The starting design is a nanobody set against an archaeal protein containing a Phage-Barnase-EndoU-ColicinE5/D-RelE like nuclease 2 domain. It covers the target's β-sheet and a neighbouring helix, using all three CDRs and some framework. The structures and every change in binding described here come from computation, not measurement.

Target sequence: MTYIFEITDKNKKKIHLTTERLKHIQRHPRMHDPIENIKDALKNPLTIRIEDDESVLYFYKEFKQMPQSERYLLVSVKYLKEEGFVVTSFFTNRITGETWKTK

Starting nanobody: EVQLQASGGGLVQPGGSLRLSCAASGIILRYYVMSWYRQAPGKQREVVATIIGESTTSYQDSVEGRFTISRDMAKNTVYLQMNSLKPEDTAVYFCNAEGLTFLGPDYWGQGTQVTVSS

In silico complex, binder last:
Amino acid sequence: MTYIFEITDKNKKKIHLTTERLKHIQRHPRMHDPIENIKDALKNPLTIRIEDDESVLYFYKEFKQMPQSERYLLVSVKYLKEEGFVVTSFFTNRITGETWKTK
Amino acid sequence: EVQLQASGGGLVQPGGSLRLSCAASGIILRYYVMSWYRQAPGKQREVVATIIGESTTSYQDSVEGRFTISRDMAKNTVYLQMNSLKPEDTAVYFCNAEGLTFLGPDYWGQGTQVTVSS
């Protein structure tokens, strides 16, 4: 087991962040120490969005202290069964996709 | 086999423009986070622009407002429109594909040289 954390998201599902994924995330601007921000977005998101792939959810958290171009932290999570894996995370300028609702 | 082919580099004067292209084969762009990176001599490779979905983008501070990342799903191609180029934009530019919907290795294209000089 080579993960940084295992956390329960807003929807009571386990989400993992692996060491490998953290290294990919840290390549993005302003993501050199992202772990607590990622956890916050997973537990207390502003909104959760979905697009074409229903197995992927996009958690957005607003950071009002950031400039508008970096206002939102995106955390994308791929769900395989009852658990999810953080795929990537970075700051972005907007929230897109459809609002996800529990089915 | 996954291949990313970057092209469109060249020599331009300050203030000029270039459009880089990254043609992908062996992957479907919808399922990837696509990024442009650059590396100047003696420096570490750094992310310049990233796109996910239709319009979810992120830019390095030094290029925001000047560079635009976009993609064409029909051509399976990612673009970087570079305007108002400066000497400090001189670097080899690389495209990168990172899985969006699955955990797997990322893929790198060959670099294309951009040189901004008088």

Numbering runs sequentially along each chain and follows no antibody scheme. Binder V33, T50 and I52 gather around F90 on the target's sheet, while L100, T101 and L103 of CDR3 lie along the adjacent strands. Salt bridges link binder R30 to target D52, binder D61 to target R30, and binder D106 to target R27. This design is the first baseline, and each trial makes one substitution in the current baseline.

The first trial is T to D at position 101, in CDR3, and predicted binding is essentially unchanged. The threonine packs against target V56, whereas the aspartate only grazes target K78. The pose shifts: binder E54 and T56 gain hydrogen bonds to target E51 and Y60, while binder Y59 and E98 lose theirs to target R30 and T88. These changes may roughly cancel, and the baseline keeps T101.

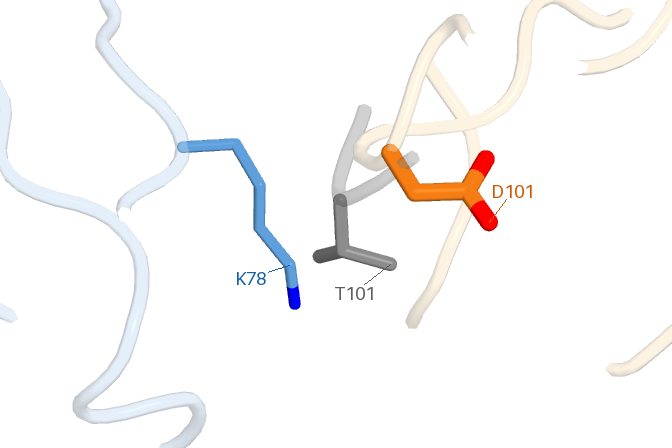
T to D at position 101 near target K78, with the old binder laid onto the new pose; in the close-ups the old side chain is gray, the new one orange and target residues blue. The close-ups each come from a single predicted structure, whose polar contacts are dashed; a bond that most other predictions lack is treated as absent in the text.

With L to F at position 103, also in CDR3, the modelled interaction gets weaker. The leucine rests against target R21, F85 and V87. A rigid aromatic ring may fit there less easily, but the variant has no reliable pose to check this against. L103 stays.

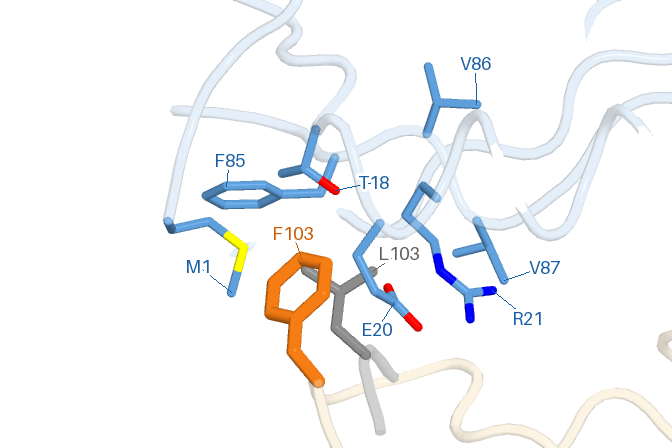
L to F at position 103, with target residues including R21, F85 and V87.

Next door, G to R at position 104 leaves predicted affinity about where it was. The glycine only brushes target R21, and the arginine finds no lasting partner. The binder resettles much as in the first trial, trading contacts elsewhere. A long, charged side chain seems to be tolerated here without adding anything, and it is not kept.

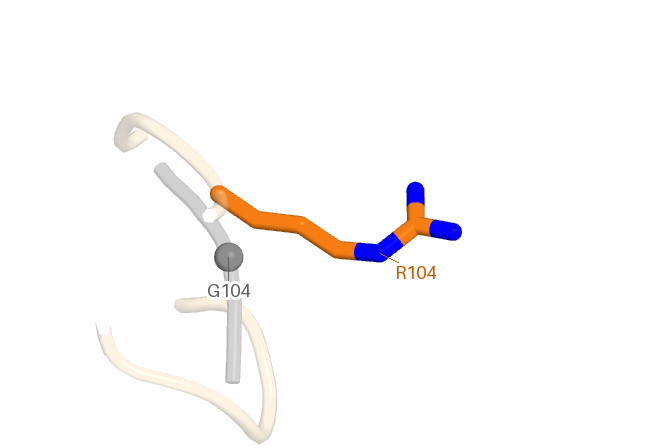
G to R at position 104, with no target residue near enough to draw.

In CDR1, R to I at position 30 is predicted to diminish binding. The arginine forms a salt bridge with target D52, which isoleucine can neither make nor replace with another steady contact. Further away, binder L103 comes off target R21 and binder D106 loses its hydrogen bond to target H24. The charge pair probably helps hold this pose, so the binder keeps R30.

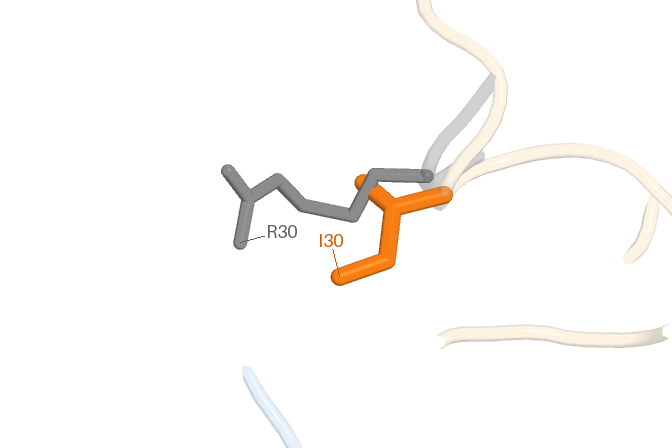
R to I at position 30, with the old binder laid onto the new pose and no target residue in range.

Moving to CDR2, I to V at position 52 gives a variant that is predicted to bind more weakly. The isoleucine packs on the ring of target F90. Valine is similarly hydrophobic but one carbon shorter, so it may leave a gap, although its placement is too uncertain to say. The baseline retains I52.

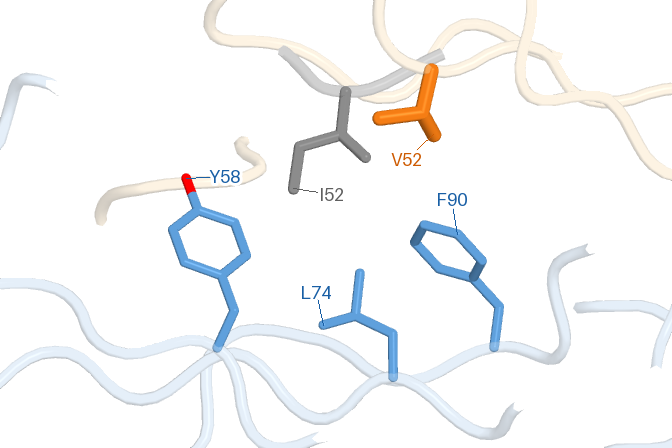
I to V at position 52, beside target Y58, L74 and F90.

For D to I at position 106, in CDR3, predicted affinity decreases. The aspartate hydrogen-bonds to H24 and forms a salt bridge with R27, both on the target's helix. No trustworthy pose emerges for the variant, but a hydrocarbon side chain can make neither interaction, which is the likely cost. The substitution is dropped.

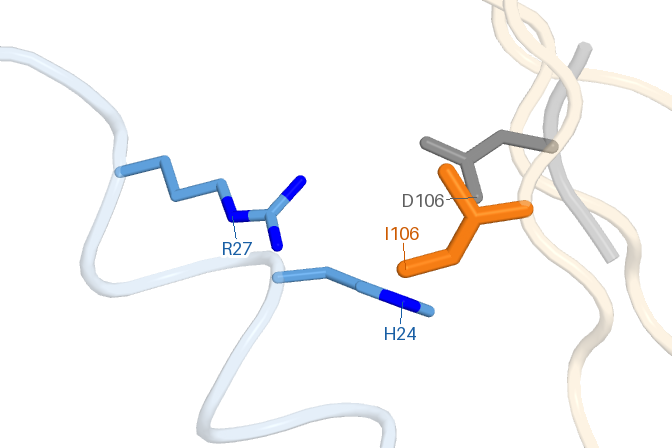
D to I at position 106, facing target H24 and R27.

The next trial, L to Q at position 100 in CDR3, makes little difference to predicted binding. The leucine lies against target Y58, and the glutamine lies against target V87 in a shifted pose. Binder T50 and T56 pick up packing on target H28 and L74, while binder V47 leaves target H28 and P29. The interface appears able to rearrange around a polar residue here, but L100 remains.

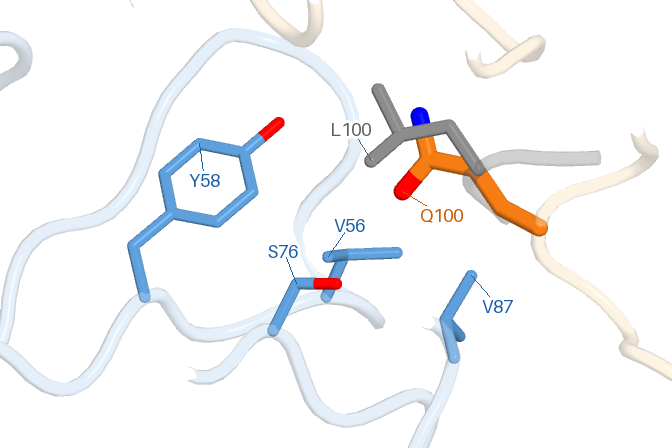
L to Q at position 100, among target V56, Y58, S76 and V87.

With T to P at position 101, the modelled interaction is about as strong as before. Proline gives up the threonine's contact with target V56 and packs on target R21. The pose moves again, bringing binder V33 onto target T88 and taking binder V47 off the target's H28 and P29. Since residues as different as aspartate and proline both pass, this position seems permissive. The baseline still has threonine.

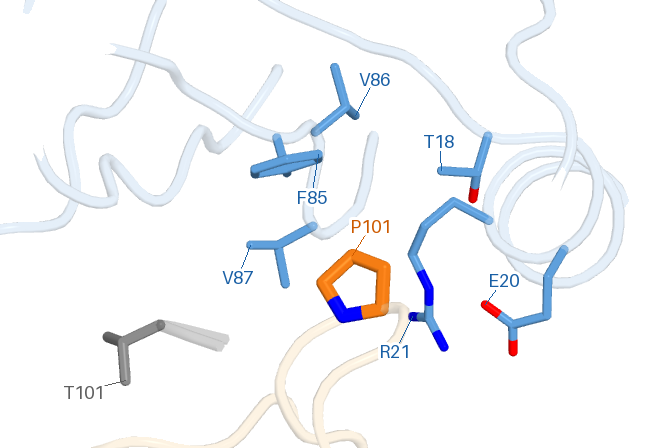
T to P at position 101, with the old binder laid onto the new pose, near target T18, R21, F85 and V87.

Back in CDR2, S to D at position 58 reduces predicted binding. The serine hydrogen-bonds to the backbone of target F91. Aspartate is larger, charged and normally unable to donate a hydrogen bond, so it may suit this close approach poorly. The variant's pose is not dependable enough to confirm that, and S58 stays.

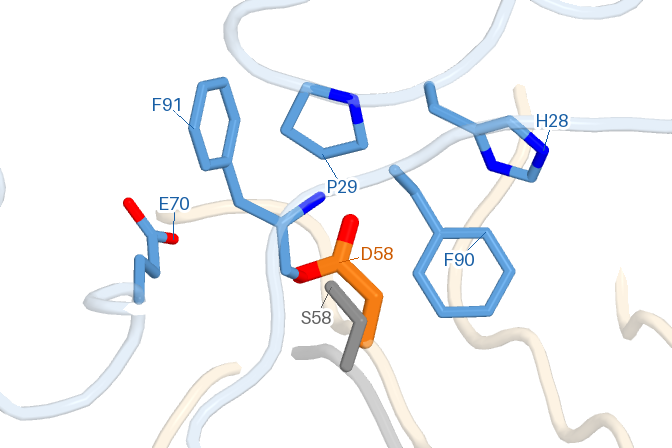
S to D at position 58, with target H28, P29, E70, F90 and F91.

In the same loop, E to R at position 54 is predicted to boost binding. The glutamate has no steady contact with the target. The arginine forms salt bridges with target D52 and target E98, packs against target E51, and hydrogen-bonds to E51 through the backbone. Reversing the charge beside this acidic patch plausibly turns a mismatch into attraction.

The pose also shifts. Binder Y31 and T50 now pack on target D53 and H28, and the backbone of binder G53 bonds to target Y58, while binder V47 and Y59 lose their hold on the target's H28 to R30 loop. Similar movements at V47, T50 and Y59 occur in the neutral trials, so the arginine's salt bridges are the likelier source of the gain. R54 joins the baseline, and later contacts are compared with this new pose.

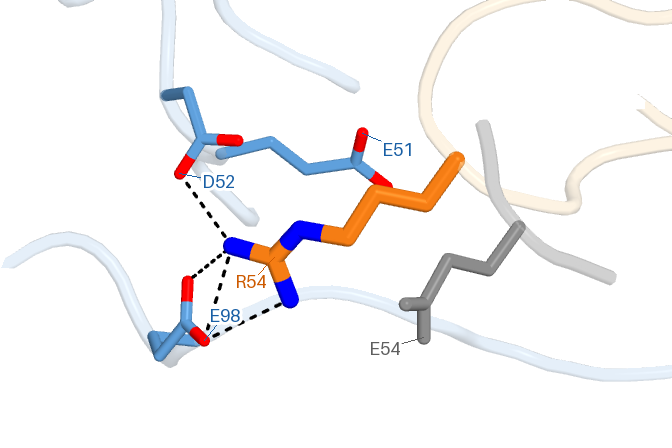
E to R at position 54, with target E51, D52 and E98.

On that baseline, D to E at position 106 makes the modelled interaction stronger. Both acids form a salt bridge with target R27, so the contacts alone do not explain the difference. The extra methylene may let the carboxylate reach the arginine with less strain. Together with the isoleucine result, this suggests that the position needs a negative charge. E106 is carried forward alongside R54.

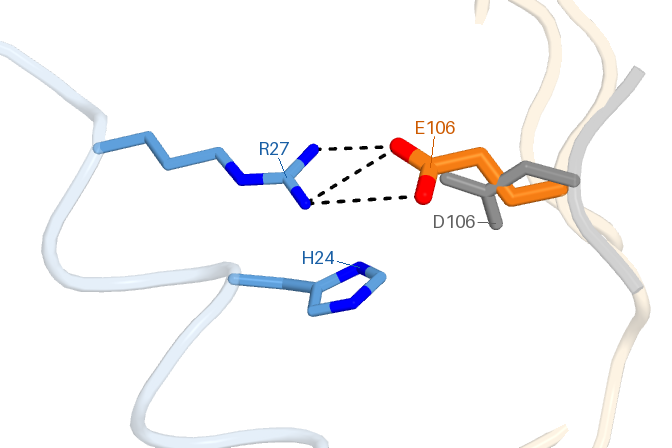
D to E at position 106, alongside target H24 and R27.

With I to G at position 52, predicted affinity decreases sharply. In the current baseline the isoleucine packs on both Y58 and F90 of the target. Glycine removes that side chain and may also loosen CDR2, though there is no credible pose to inspect. Both valine and glycine fare worse than isoleucine, which suggests that filling this space matters. I52 is retained.

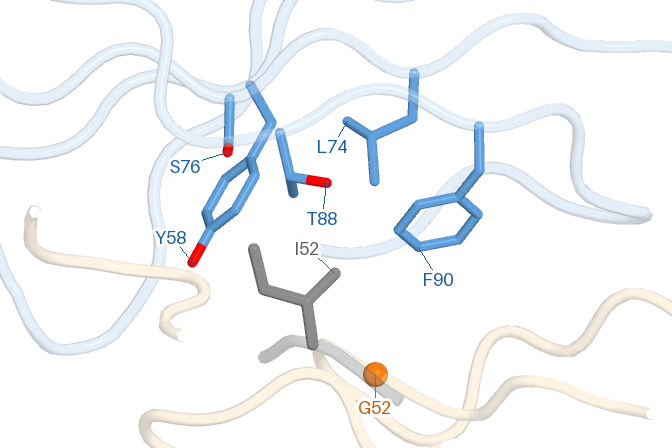
I to G at position 52, over target Y58, L74, S76, T88 and F90.

After S to D at position 55, in CDR2, predicted binding is more or less unchanged. The serine hydrogen-bonds to target R94 through both side chain and backbone. The aspartate instead packs against R94 and forms a salt bridge with it. One favourable polar arrangement apparently replaces another, so a new salt bridge need not be a net gain. The baseline keeps S55.

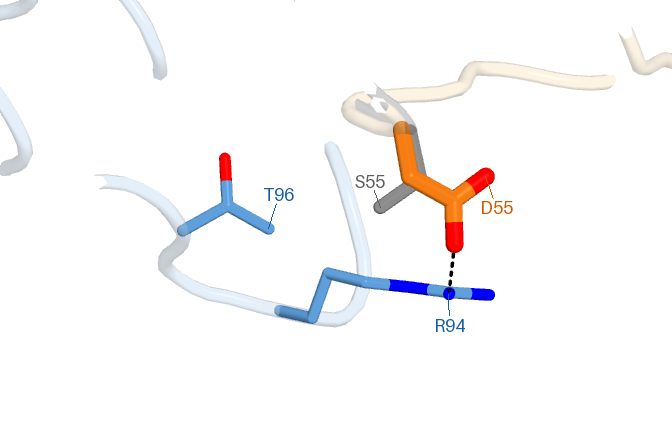
S to D at position 55, near target R94 and T96.

The neighbouring substitution, T to E at position 56, is predicted to bind much more weakly. The threonine hydrogen-bonds to target Y60 and T96 and packs on target F90 and T92. Glutamate preserves the hydrogen bonds, but moves its packing to target Y58 and L74 and brings its negative charge close to target E51. Binder R54 also loses its packing on E51 and its salt bridge to target E98. Repulsion, along with the cost of putting a charge on a hydrophobic surface, probably outweighs new contacts such as binder F102 on target T18. The substitution is discarded.

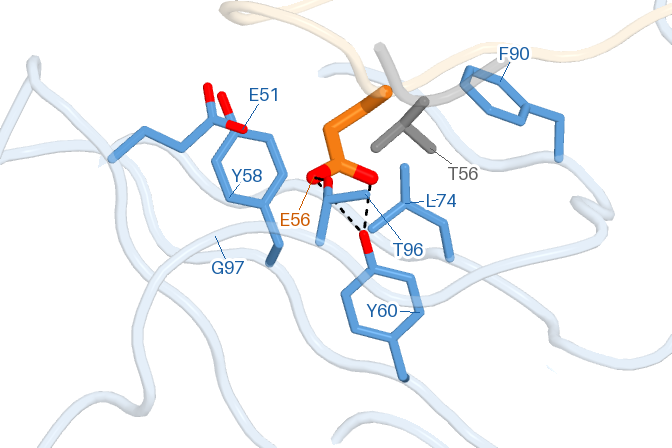
T to E at position 56, with target residues including E51, Y58, Y60, L74, F90 and T96.

With S to R at position 58, the modelled interaction gets far weaker. The serine in this baseline simply packs on target F90. Arginine keeps that contact, adds packing on target P29 and E70, forms a salt bridge with E70 and hydrogen-bonds to the backbone of target F91. However, it also comes close to the like charge of target R30. That repulsion may contribute, but since aspartate also does poorly here, the broader inference is that the site prefers something small and neutral. S58 remains.

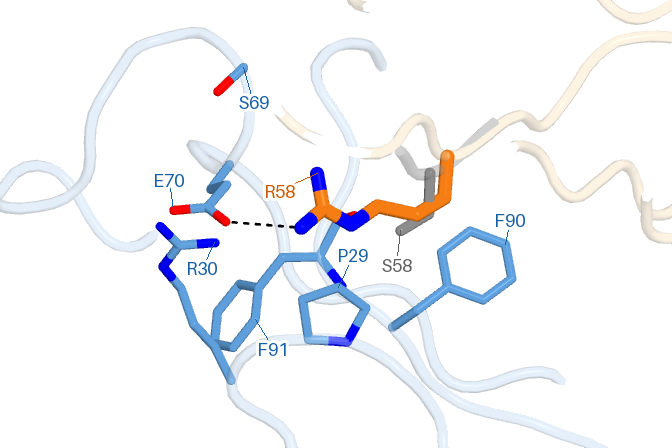
S to R at position 58, among target P29, R30, S69, E70, F90 and F91.

For T to I at position 56, predicted binding is improved. Isoleucine gives up the threonine's hydrogen bonds to target Y60 and T96 and its contact with target T92, and packs across target Y58, L74 and F90. The backbones of binder G99 and T101 gain hydrogen bonds to target R21, while binder L103 leaves target M1 and binder R54 loses its salt bridge to target E98. That salt bridge also disappears with glutamate at 56, so its loss is unlikely to explain the drop there by itself. Uncharged packing on the sheet seems worth more here than the hydrogen bonds, and I56 enters the baseline.

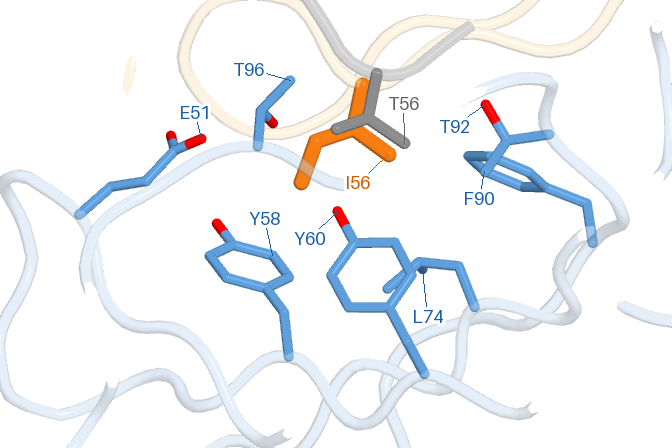
T to I at position 56, with target residues including Y58, Y60, L74, F90, T92 and T96.

The best design overall therefore combines E to R at position 54, T to I at position 56 and D to E at position 106. It is predicted to bind far more tightly than the starting nanobody, and its interface is modelled with confidence.

Final nanobody: EVQLQASGGGLVQPGGSLRLSCAASGIILRYYVMSWYRQAPGKQREVVATIIGRSITSYQDSVEGRFTISRDMAKNTVYLQMNSLKPEDTAVYFCNAEGLTFLGPEYWGQGTQVTVSS

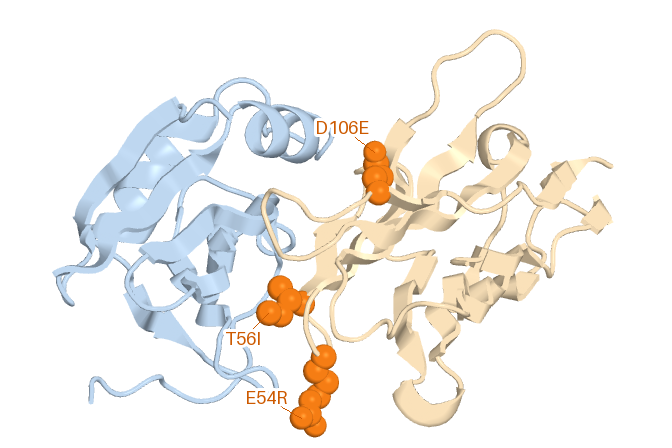
The whole final complex, with the target pale blue, the binder pale orange and the side chains that differ from the start as orange spheres.

For this target, the predictions favor a hydrophobic centre with matched charges around it. The patch formed by target Y58, L74 and F90 is best covered by substantial aliphatic side chains, here isoleucines at binder positions 52 and 56, with a small, neutral serine at 58. Target E51 and D52 call for a positive partner, supplied by binder R54, and binder R30 also appears worth keeping, at least in the starting pose. Target R27 calls for an acid at binder position 106, with glutamate preferred to aspartate. Binder D61 and E98 pair with target R30 and R21 in the final model, though neither is varied here.

Binder positions 55, 100, 101 and 104 accept the substitutions tried with little predicted effect. The changes to avoid, by these predictions, are shrinking position 52, placing an acid at 56, putting a larger charged residue at 58, swapping leucine for phenylalanine at 103, and replacing the charge at 30 or 106 with a hydrophobic side chain.